# Mutating a nanobody against a PqqD family protein

The target was a PqqD family protein from Alphaproteobacteria.

Target sequence: MIFPPETVFTRSPDPLTTEIDGDVVMMDLASSAYFNLDSIGAAIWARLETPTRFEDLCGELHARYDAPLDIIRRDVAALLADMLTHGLVRKEAT

Starting nanobody, numbered sequentially along the chain: QVQLQESGGGLVQPGGSLRLSCAASGTGANIYNAGWYRQAPGKERELVASIIGAYATIYAESVEGRFTISRDNVKNTLYLQMNSLKPEDTAMYYCRDRDTDSWGQGTQVTVSS

Folding the sequences together gives this model.
């Protein structure tokens, strides 16, 4: 599923996180799930400290990483959907 | 259209191991954003483990440290290595491809002495 380009995401305040060698391990207490983010996933998590538009996030990743933009959009949308489901991020009102 | 076929389930004793496979087929098939879910009798289907591209893996707390999800992009196959199996792991295990919203038919895992 792909979000509208203007959808704004930000971190939820509650998740427990730790960093190991550039990876981020996160636990959502409400859903009892562990997220293990690699370096790209960790970069997304870091960027979401500030409210960020979906299209801006994807564009910044496209500028940094050698992958087609449509693949980046699909993979980022999948990650954000899971993070939303587990309460790690939230959509902000537009 | 992508089709998913699970295999590797069976009857195993507590403490044992199983490796589940989910073979994806069809035009354009891949399993970059895919996962394993399970449903025990009388319970709702729940996430077991998921892979999101090259960005993240996700595990339910109940299986963390015991199960390992992996993917073979050449074979278009998703794996779940299940170690230290417990009776509460007994369930029908389903593979899901999130890019196509496809589900497999499931493979039964039964952990009993």

All structures and changes in binding described here were predicted by computation, and none was checked experimentally.

## Step 1: I52W

The CDR2 mutation I52W was predicted to be strongly deleterious. The binder's Ile52 had rested against Ala78 and Leu79 on a target helix. The variant could not be placed reliably on the target, perhaps because the broad indole ring fitted this spot poorly.

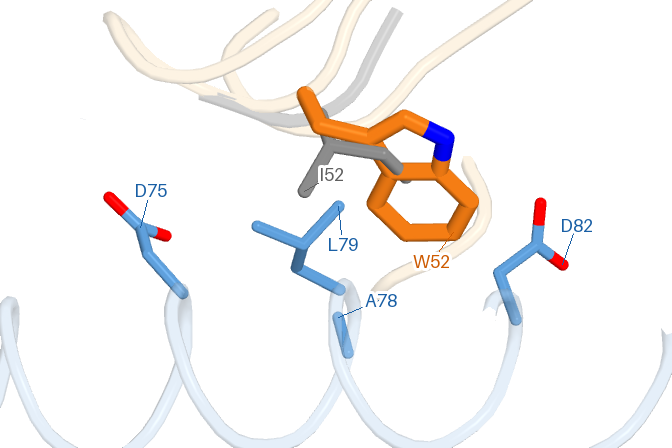
I52W near target Ala78 and Leu79, with the old side chain in gray, the new one in orange and target residues in blue. Throughout, dashed lines are the polar contacts of just the one model drawn; a bond that most other predictions lack is treated as absent in the text.

## Step 2: A56P

A56P, also in CDR2, gave a much poorer predicted binder. Ala56 had touched target Leu37, and its neighbors made backbone hydrogen bonds to target Asn36 and Asp38. No dependable binding mode emerged. Proline restricts the backbone and lacks an amide hydrogen, so it may have disturbed this pairing.

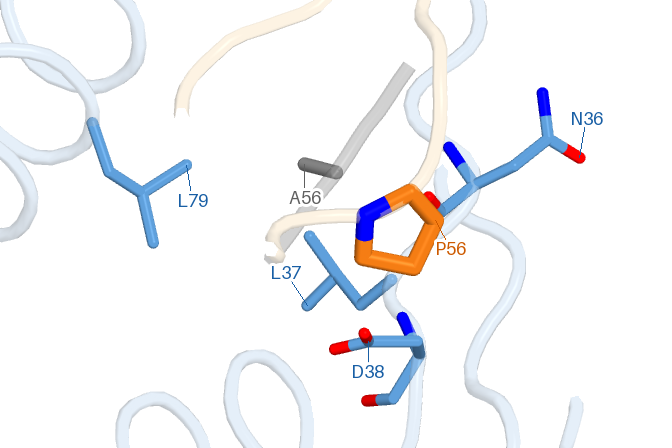
A56P, overlaid on the earlier design's pose, near target Asn36, Leu37 and Asp38.

## Step 3: Y55L

Y55L in CDR2 was predicted to be neutral and was not kept. Like tyrosine, leucine lay against target Ile40, Ile44, Asp75, Val76 and Leu79 and made a backbone hydrogen bond to Asp38. This largely hydrophobic pocket between helices apparently did not require an aromatic ring.

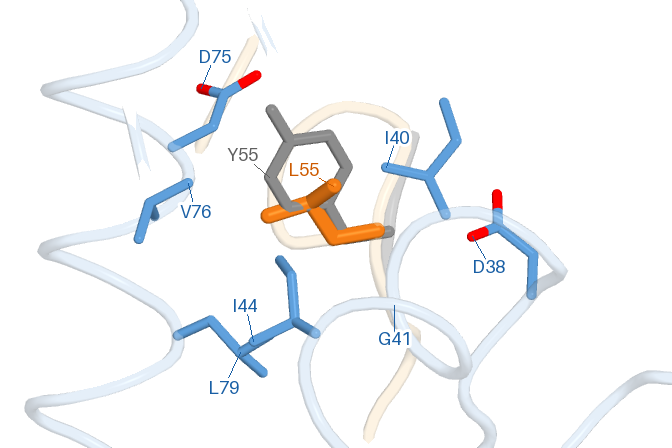
Y55L among target Ile40, Ile44, Val76 and Leu79.

## Step 4: I52L

Predicted binding weakened with I52L. Leucine matches isoleucine in size, yet the packing on target Ala78 and Leu79 gave way to an uncertain pose. Shape, including the point at which the side chain branches, therefore seemed to matter here.

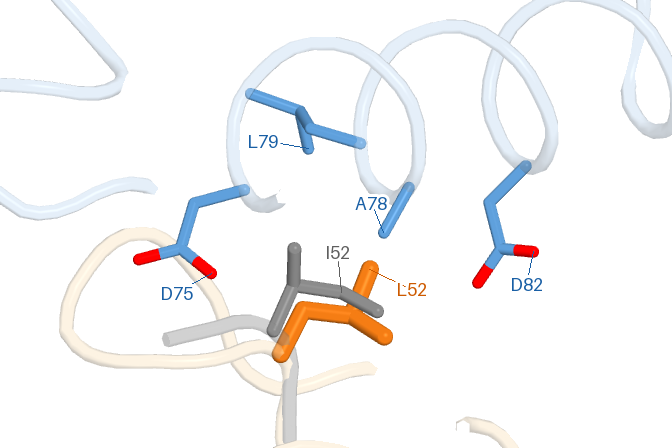
I52L beside target Ala78 and Leu79.

## Step 5: N33W, I52Y and G53H

Together, N33W in CDR1 and I52Y and G53H in CDR2 were predicted to be deleterious. The binder's Asn33 had hydrogen-bonded to target Asp75 and, like Ile52, touched Ala78, while Gly53 only grazed Asp75. The new rings may have crowded this helix, but the pose was unreliable and no single mutation could be blamed.

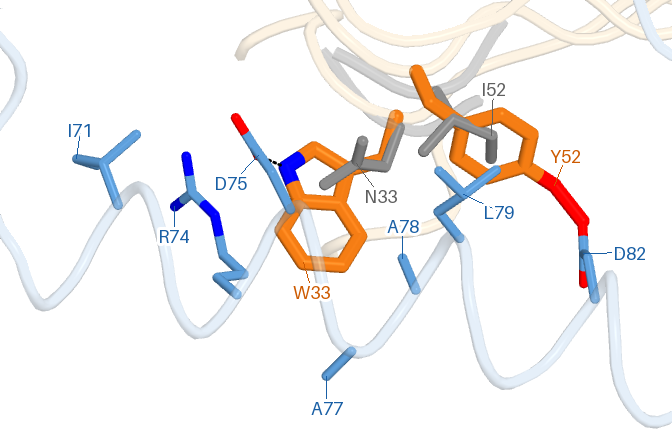
I52Y and N33W near target Asp75, Ala78 and Leu79.

## Step 6: R98K

The CDR3 mutation R98K was predicted to be beneficial, and the variant became the best design so far. Lysine preserved arginine's salt bridge to target Asp82, while the binder's Tyr32 gained packing against target Arg74. With the charge unchanged, the benefit may have come from a small adjustment elsewhere in the interface.

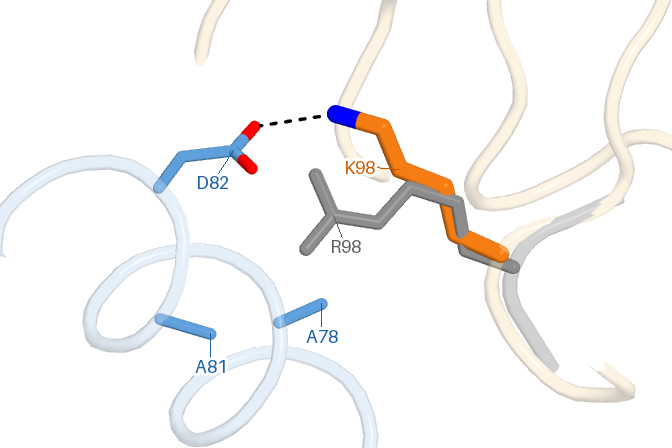
R98K near target Ala78, Ala81 and Asp82.

## Step 7: D99S

D99S in CDR3 produced a poorer predicted binder. Asp99 had lain against target Arg74 and formed a salt bridge with it, whereas the short, uncharged serine hardly reached it. Losing the charge pair probably outweighed a new contact between the binder's Ile52 and target Asp82.

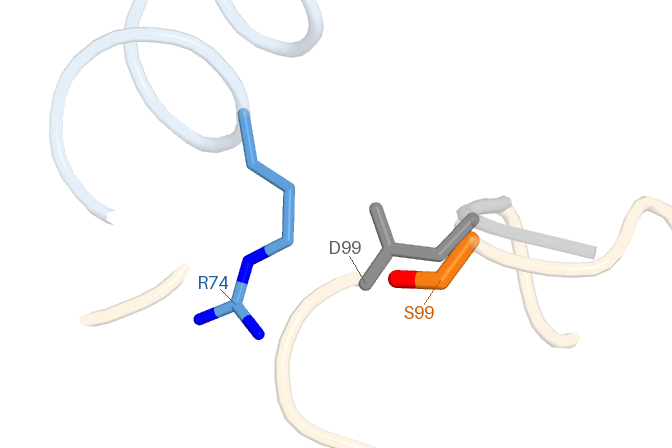
D99S opposite target Arg74.

## Step 8: N33K, Y55F and A56S

The combination of N33K, Y55F and A56S was predicted to be strongly deleterious. It altered the binder's hydrogen-bond partner for target Asp75, removed the hydroxyl from its pocket residue and set a polar group by target Leu37. Without a trustworthy pose, these effects could not be separated.

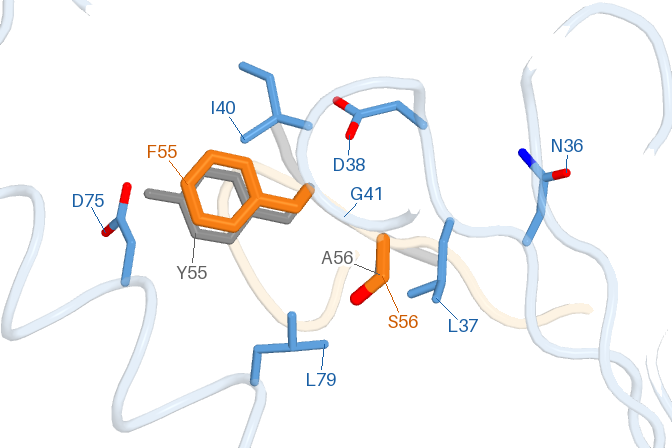
Y55F and A56S near target Leu37, Asp38, Ile40 and Leu79.

## Step 9: Y32Q, Y55F and I58L

Y32Q in CDR1, with Y55F and I58L in CDR2, left predicted binding about the same, and the set was not kept. Gln32 still touched target Arg74, and Phe55 reproduced the tyrosine's contacts, suggesting that Y55F alone did not explain step 8. Where Ile58 had touched target Phe35 and Asp82, leucine lay along the target strand at Ala33, Tyr34 and Phe35.

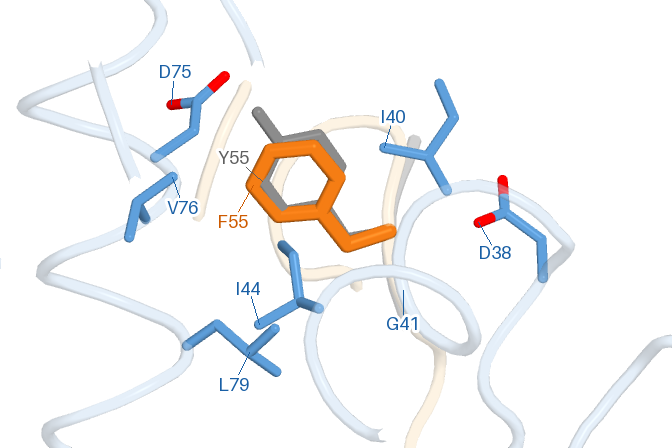
Y55F among target Ile40, Ile44, Val76 and Leu79.

## Step 10: A54L, Y55F and D99Y

A poorer predicted binder resulted from A54L, Y55F and D99Y, which spanned CDR2 and CDR3. Ala54 had only brushed target Asp38, and Asp99 had paired with target Arg74. The pose became uncertain. Since phenylalanine had fitted in step 9, the added bulk at 54 or the lost charge at 99 was a likelier cause.

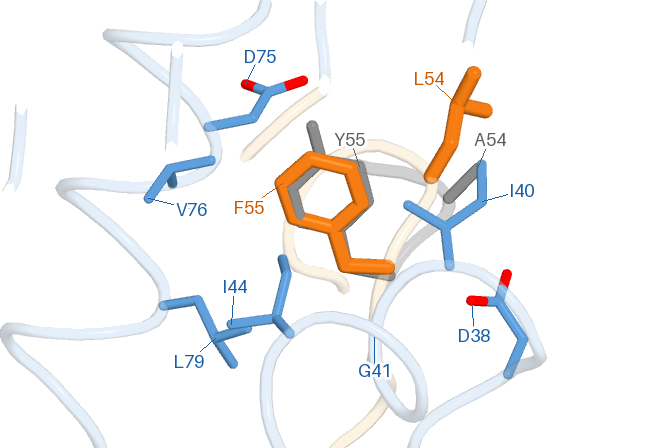
Y55F and A54L near target Asp38, Ile40 and Asp75.

## Step 11: I58R

I58R in CDR2 was predicted to be strongly beneficial and joined Lys98 in the best design so far. Isoleucine had simply packed against target Phe35 and Asp82. Arginine lay against Ala33, Phe35 and His86, formed a salt bridge with Asp82 and hydrogen-bonded to His86. Its long aliphatic stem and charged tip seemed well matched to an aromatic surface bordered by an acid.

The binder's other contacts shifted too. Tyr32 took over from Asn33 in hydrogen-bonding to target Asp75 and touching Ala78, while Ile52 exchanged Ala78 for Asp82.

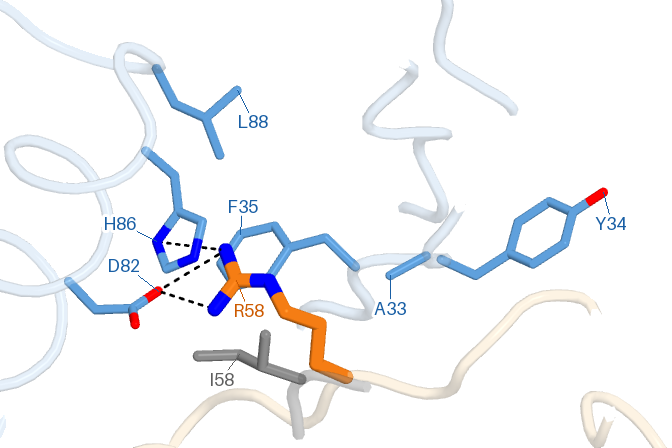
I58R near target Phe35, Asp82 and His86.

## Step 12: Y32G, T57S and R58D

Predicted binding fell sharply with Y32G, T57S and R58D, and no reliable pose remained. Glycine removed the side chain that had met target Arg74, Asp75 and Ala78. Serine replaced a threonine whose backbone had bonded to target Asn36, and aspartate put a negative charge near target Asp82. Repulsion was plausible, although this variant did not isolate it.

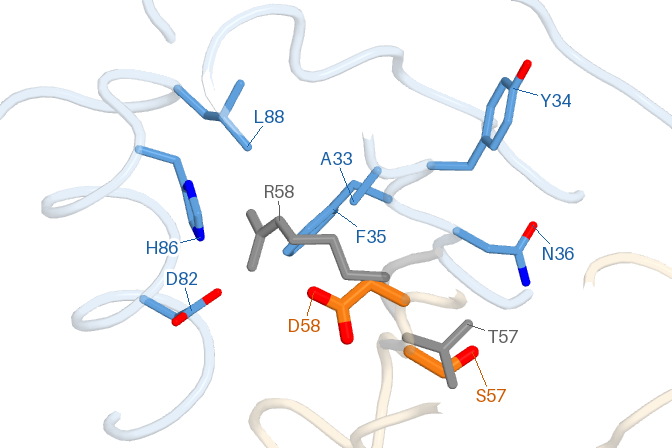
R58D and T57S near target Phe35, Asn36, Asp82 and His86.

## Step 13: Y55I

Y55I gave a much poorer predicted binder. Isoleucine kept the backbone bond to target Asp38 and still touched Ile40, Asp75 and Leu79, but lost Gly41, Ile44 and Val76. Leucine and phenylalanine had both reached Ile44 and Val76 in earlier designs, so branching close to the backbone probably kept isoleucine from filling the pocket.

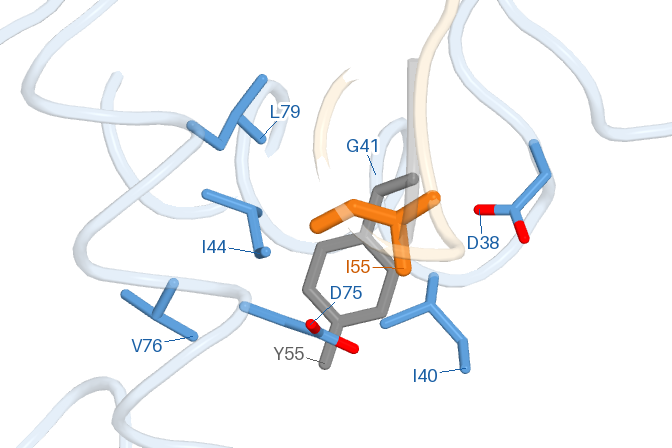
Y55I among target Ile40, Gly41, Ile44, Val76 and Leu79.

## Step 14: Y32W

The CDR1 mutation Y32W was predicted to be strongly deleterious. Tyrosine had packed on target Arg74 and Ala78 and hydrogen-bonded to Asp75. The variant had no convincing pose, possibly because tryptophan was too bulky to offer a hydrogen bond in the same place.

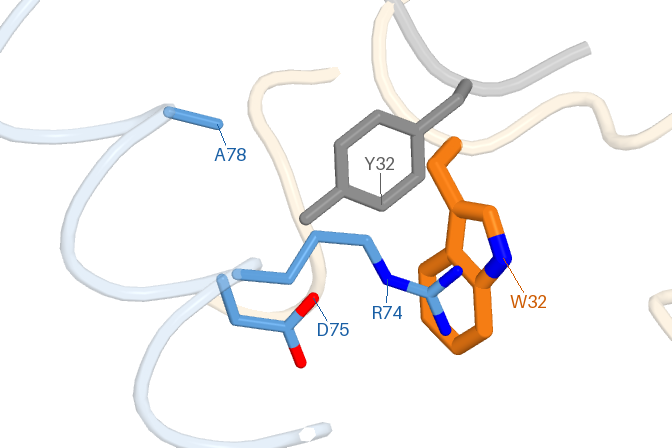
Y32W beside target Arg74, Asp75 and Ala78.

## Step 15: A34M, Y59L and K98G

A34M in CDR1, Y59L in CDR2 and K98G in CDR3 were together predicted to be neutral and were not adopted. Binder position 34 made no lasting target contact before or after. Leu59 kept the backbone hydrogen bond to target Tyr34, and glycine replaced a lysine that by now scarcely reached target Asp82. The binder's Arg58 gained a salt bridge to target Asp28 but lost touch with Ala33.

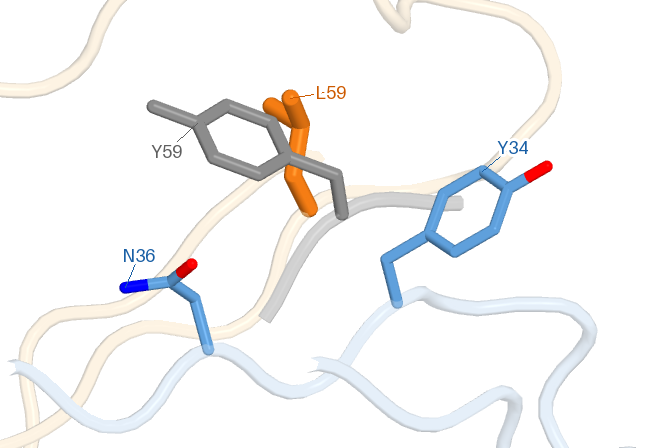
Y59L near target Tyr34 and Asn36.

## Step 16: I31V, Y59L and K98G

Combining I31V in CDR1 with Y59L and K98G gave a better predicted binder, which became the best design so far. Neither Val31 nor Gly98 made steady contact with the target, Leu59 retained the backbone bond to target Tyr34, and Arg58 again left target Ala33. These contacts did not explain the gain. Comparison with step 15 suggested that either Val31 helped or Met34 had masked a benefit.

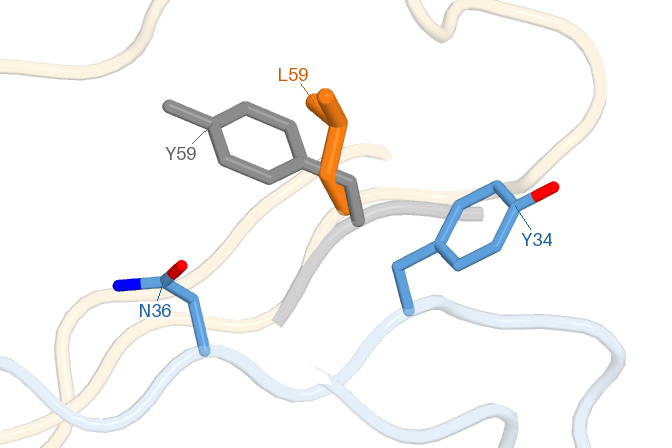
Y59L alongside target Tyr34 and Asn36.

## Step 17: R58F

R58F was predicted to be strongly deleterious. Phenylalanine could in principle pack against target Phe35, but could not replace arginine's salt bridge to Asp82 or its hydrogen bond to His86. The variant lacked a dependable pose, consistent with those polar interactions being important.

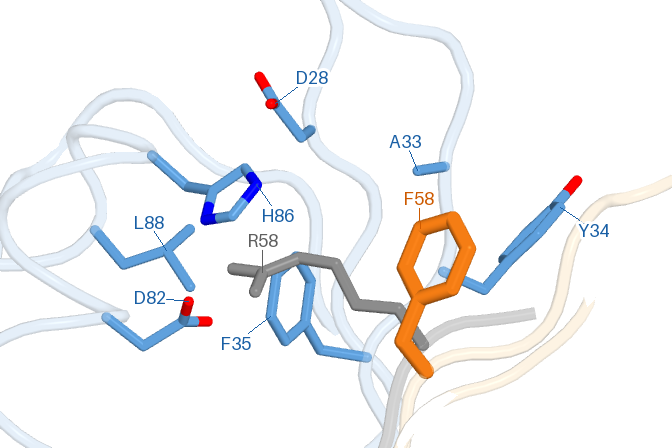
R58F near target Phe35, Asp82 and His86.

## Step 18: Y32N

Y32N made little difference to predicted binding and was not kept. Asparagine preserved the hydrogen bond to target Asp75 but gave up the packing on Arg74 and Ala78, while the binder's Ile52 regained Ala78. A small polar side chain thus appeared sufficient here.

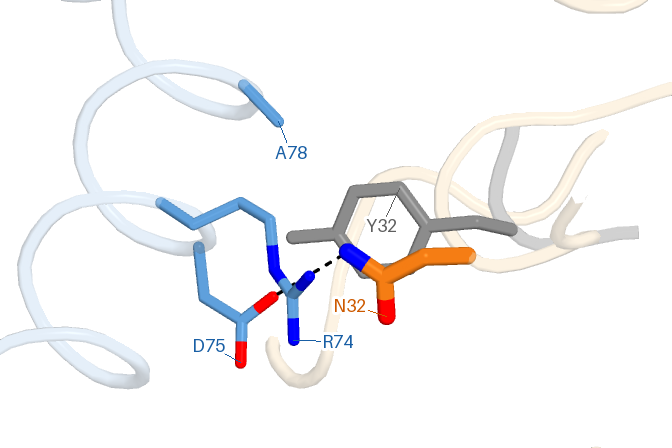
Y32N beside target Arg74, Asp75 and Ala78.

## What the predictions favored

The best design overall came from step 16 and carried I31V, I58R, Y59L and R98G relative to the start. It was a much better predicted binder, with a confidently modelled interface.

Final sequence: QVQLQESGGGLVQPGGSLRLSCAASGTGANVYNAGWYRQAPGKERELVASIIGAYATRLAESVEGRFTISRDNVKNTLYLQMNSLKPEDTAMYYCRDGDTDSWGQGTQVTVSS

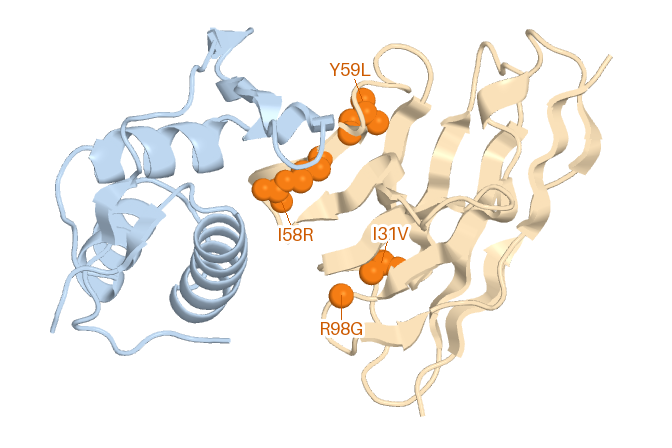
The final complex, with the target in pale blue, the binder in pale orange and side chains that differ from the start as orange spheres.

The predictions favored a binder whose backbone ran along the target's strand, with positions 55, 57, 59 and 61 hydrogen-bonding to target Asp38, Asn36, Tyr34 and Ser32, respectively. Position 59 accepted tyrosine or leucine, whereas proline at 56 was disfavored. Framework Glu61 and Glu64 added packing on target Tyr34.

Binder position 55 needed a hydrophobic side chain able to reach target Ile44 and Val76: tyrosine, leucine or phenylalanine, but not isoleucine. Position 58 favored arginine, which covered target Phe35 while engaging Asp82 and His86. Phenylalanine there fared badly, as did a combination containing aspartate.

Along the target helix, the predictions favored a hydrogen-bond donor for Asp75 at binder position 32, such as tyrosine or asparagine, and argued against tryptophan. Isoleucine at 52 was preferred to leucine or tryptophan. Aspartate at 99 was preferred to serine, although its salt bridge to target Arg74 was not among the final contacts. With Arg58 paired to target Asp82, a positive charge at binder position 98 appeared dispensable.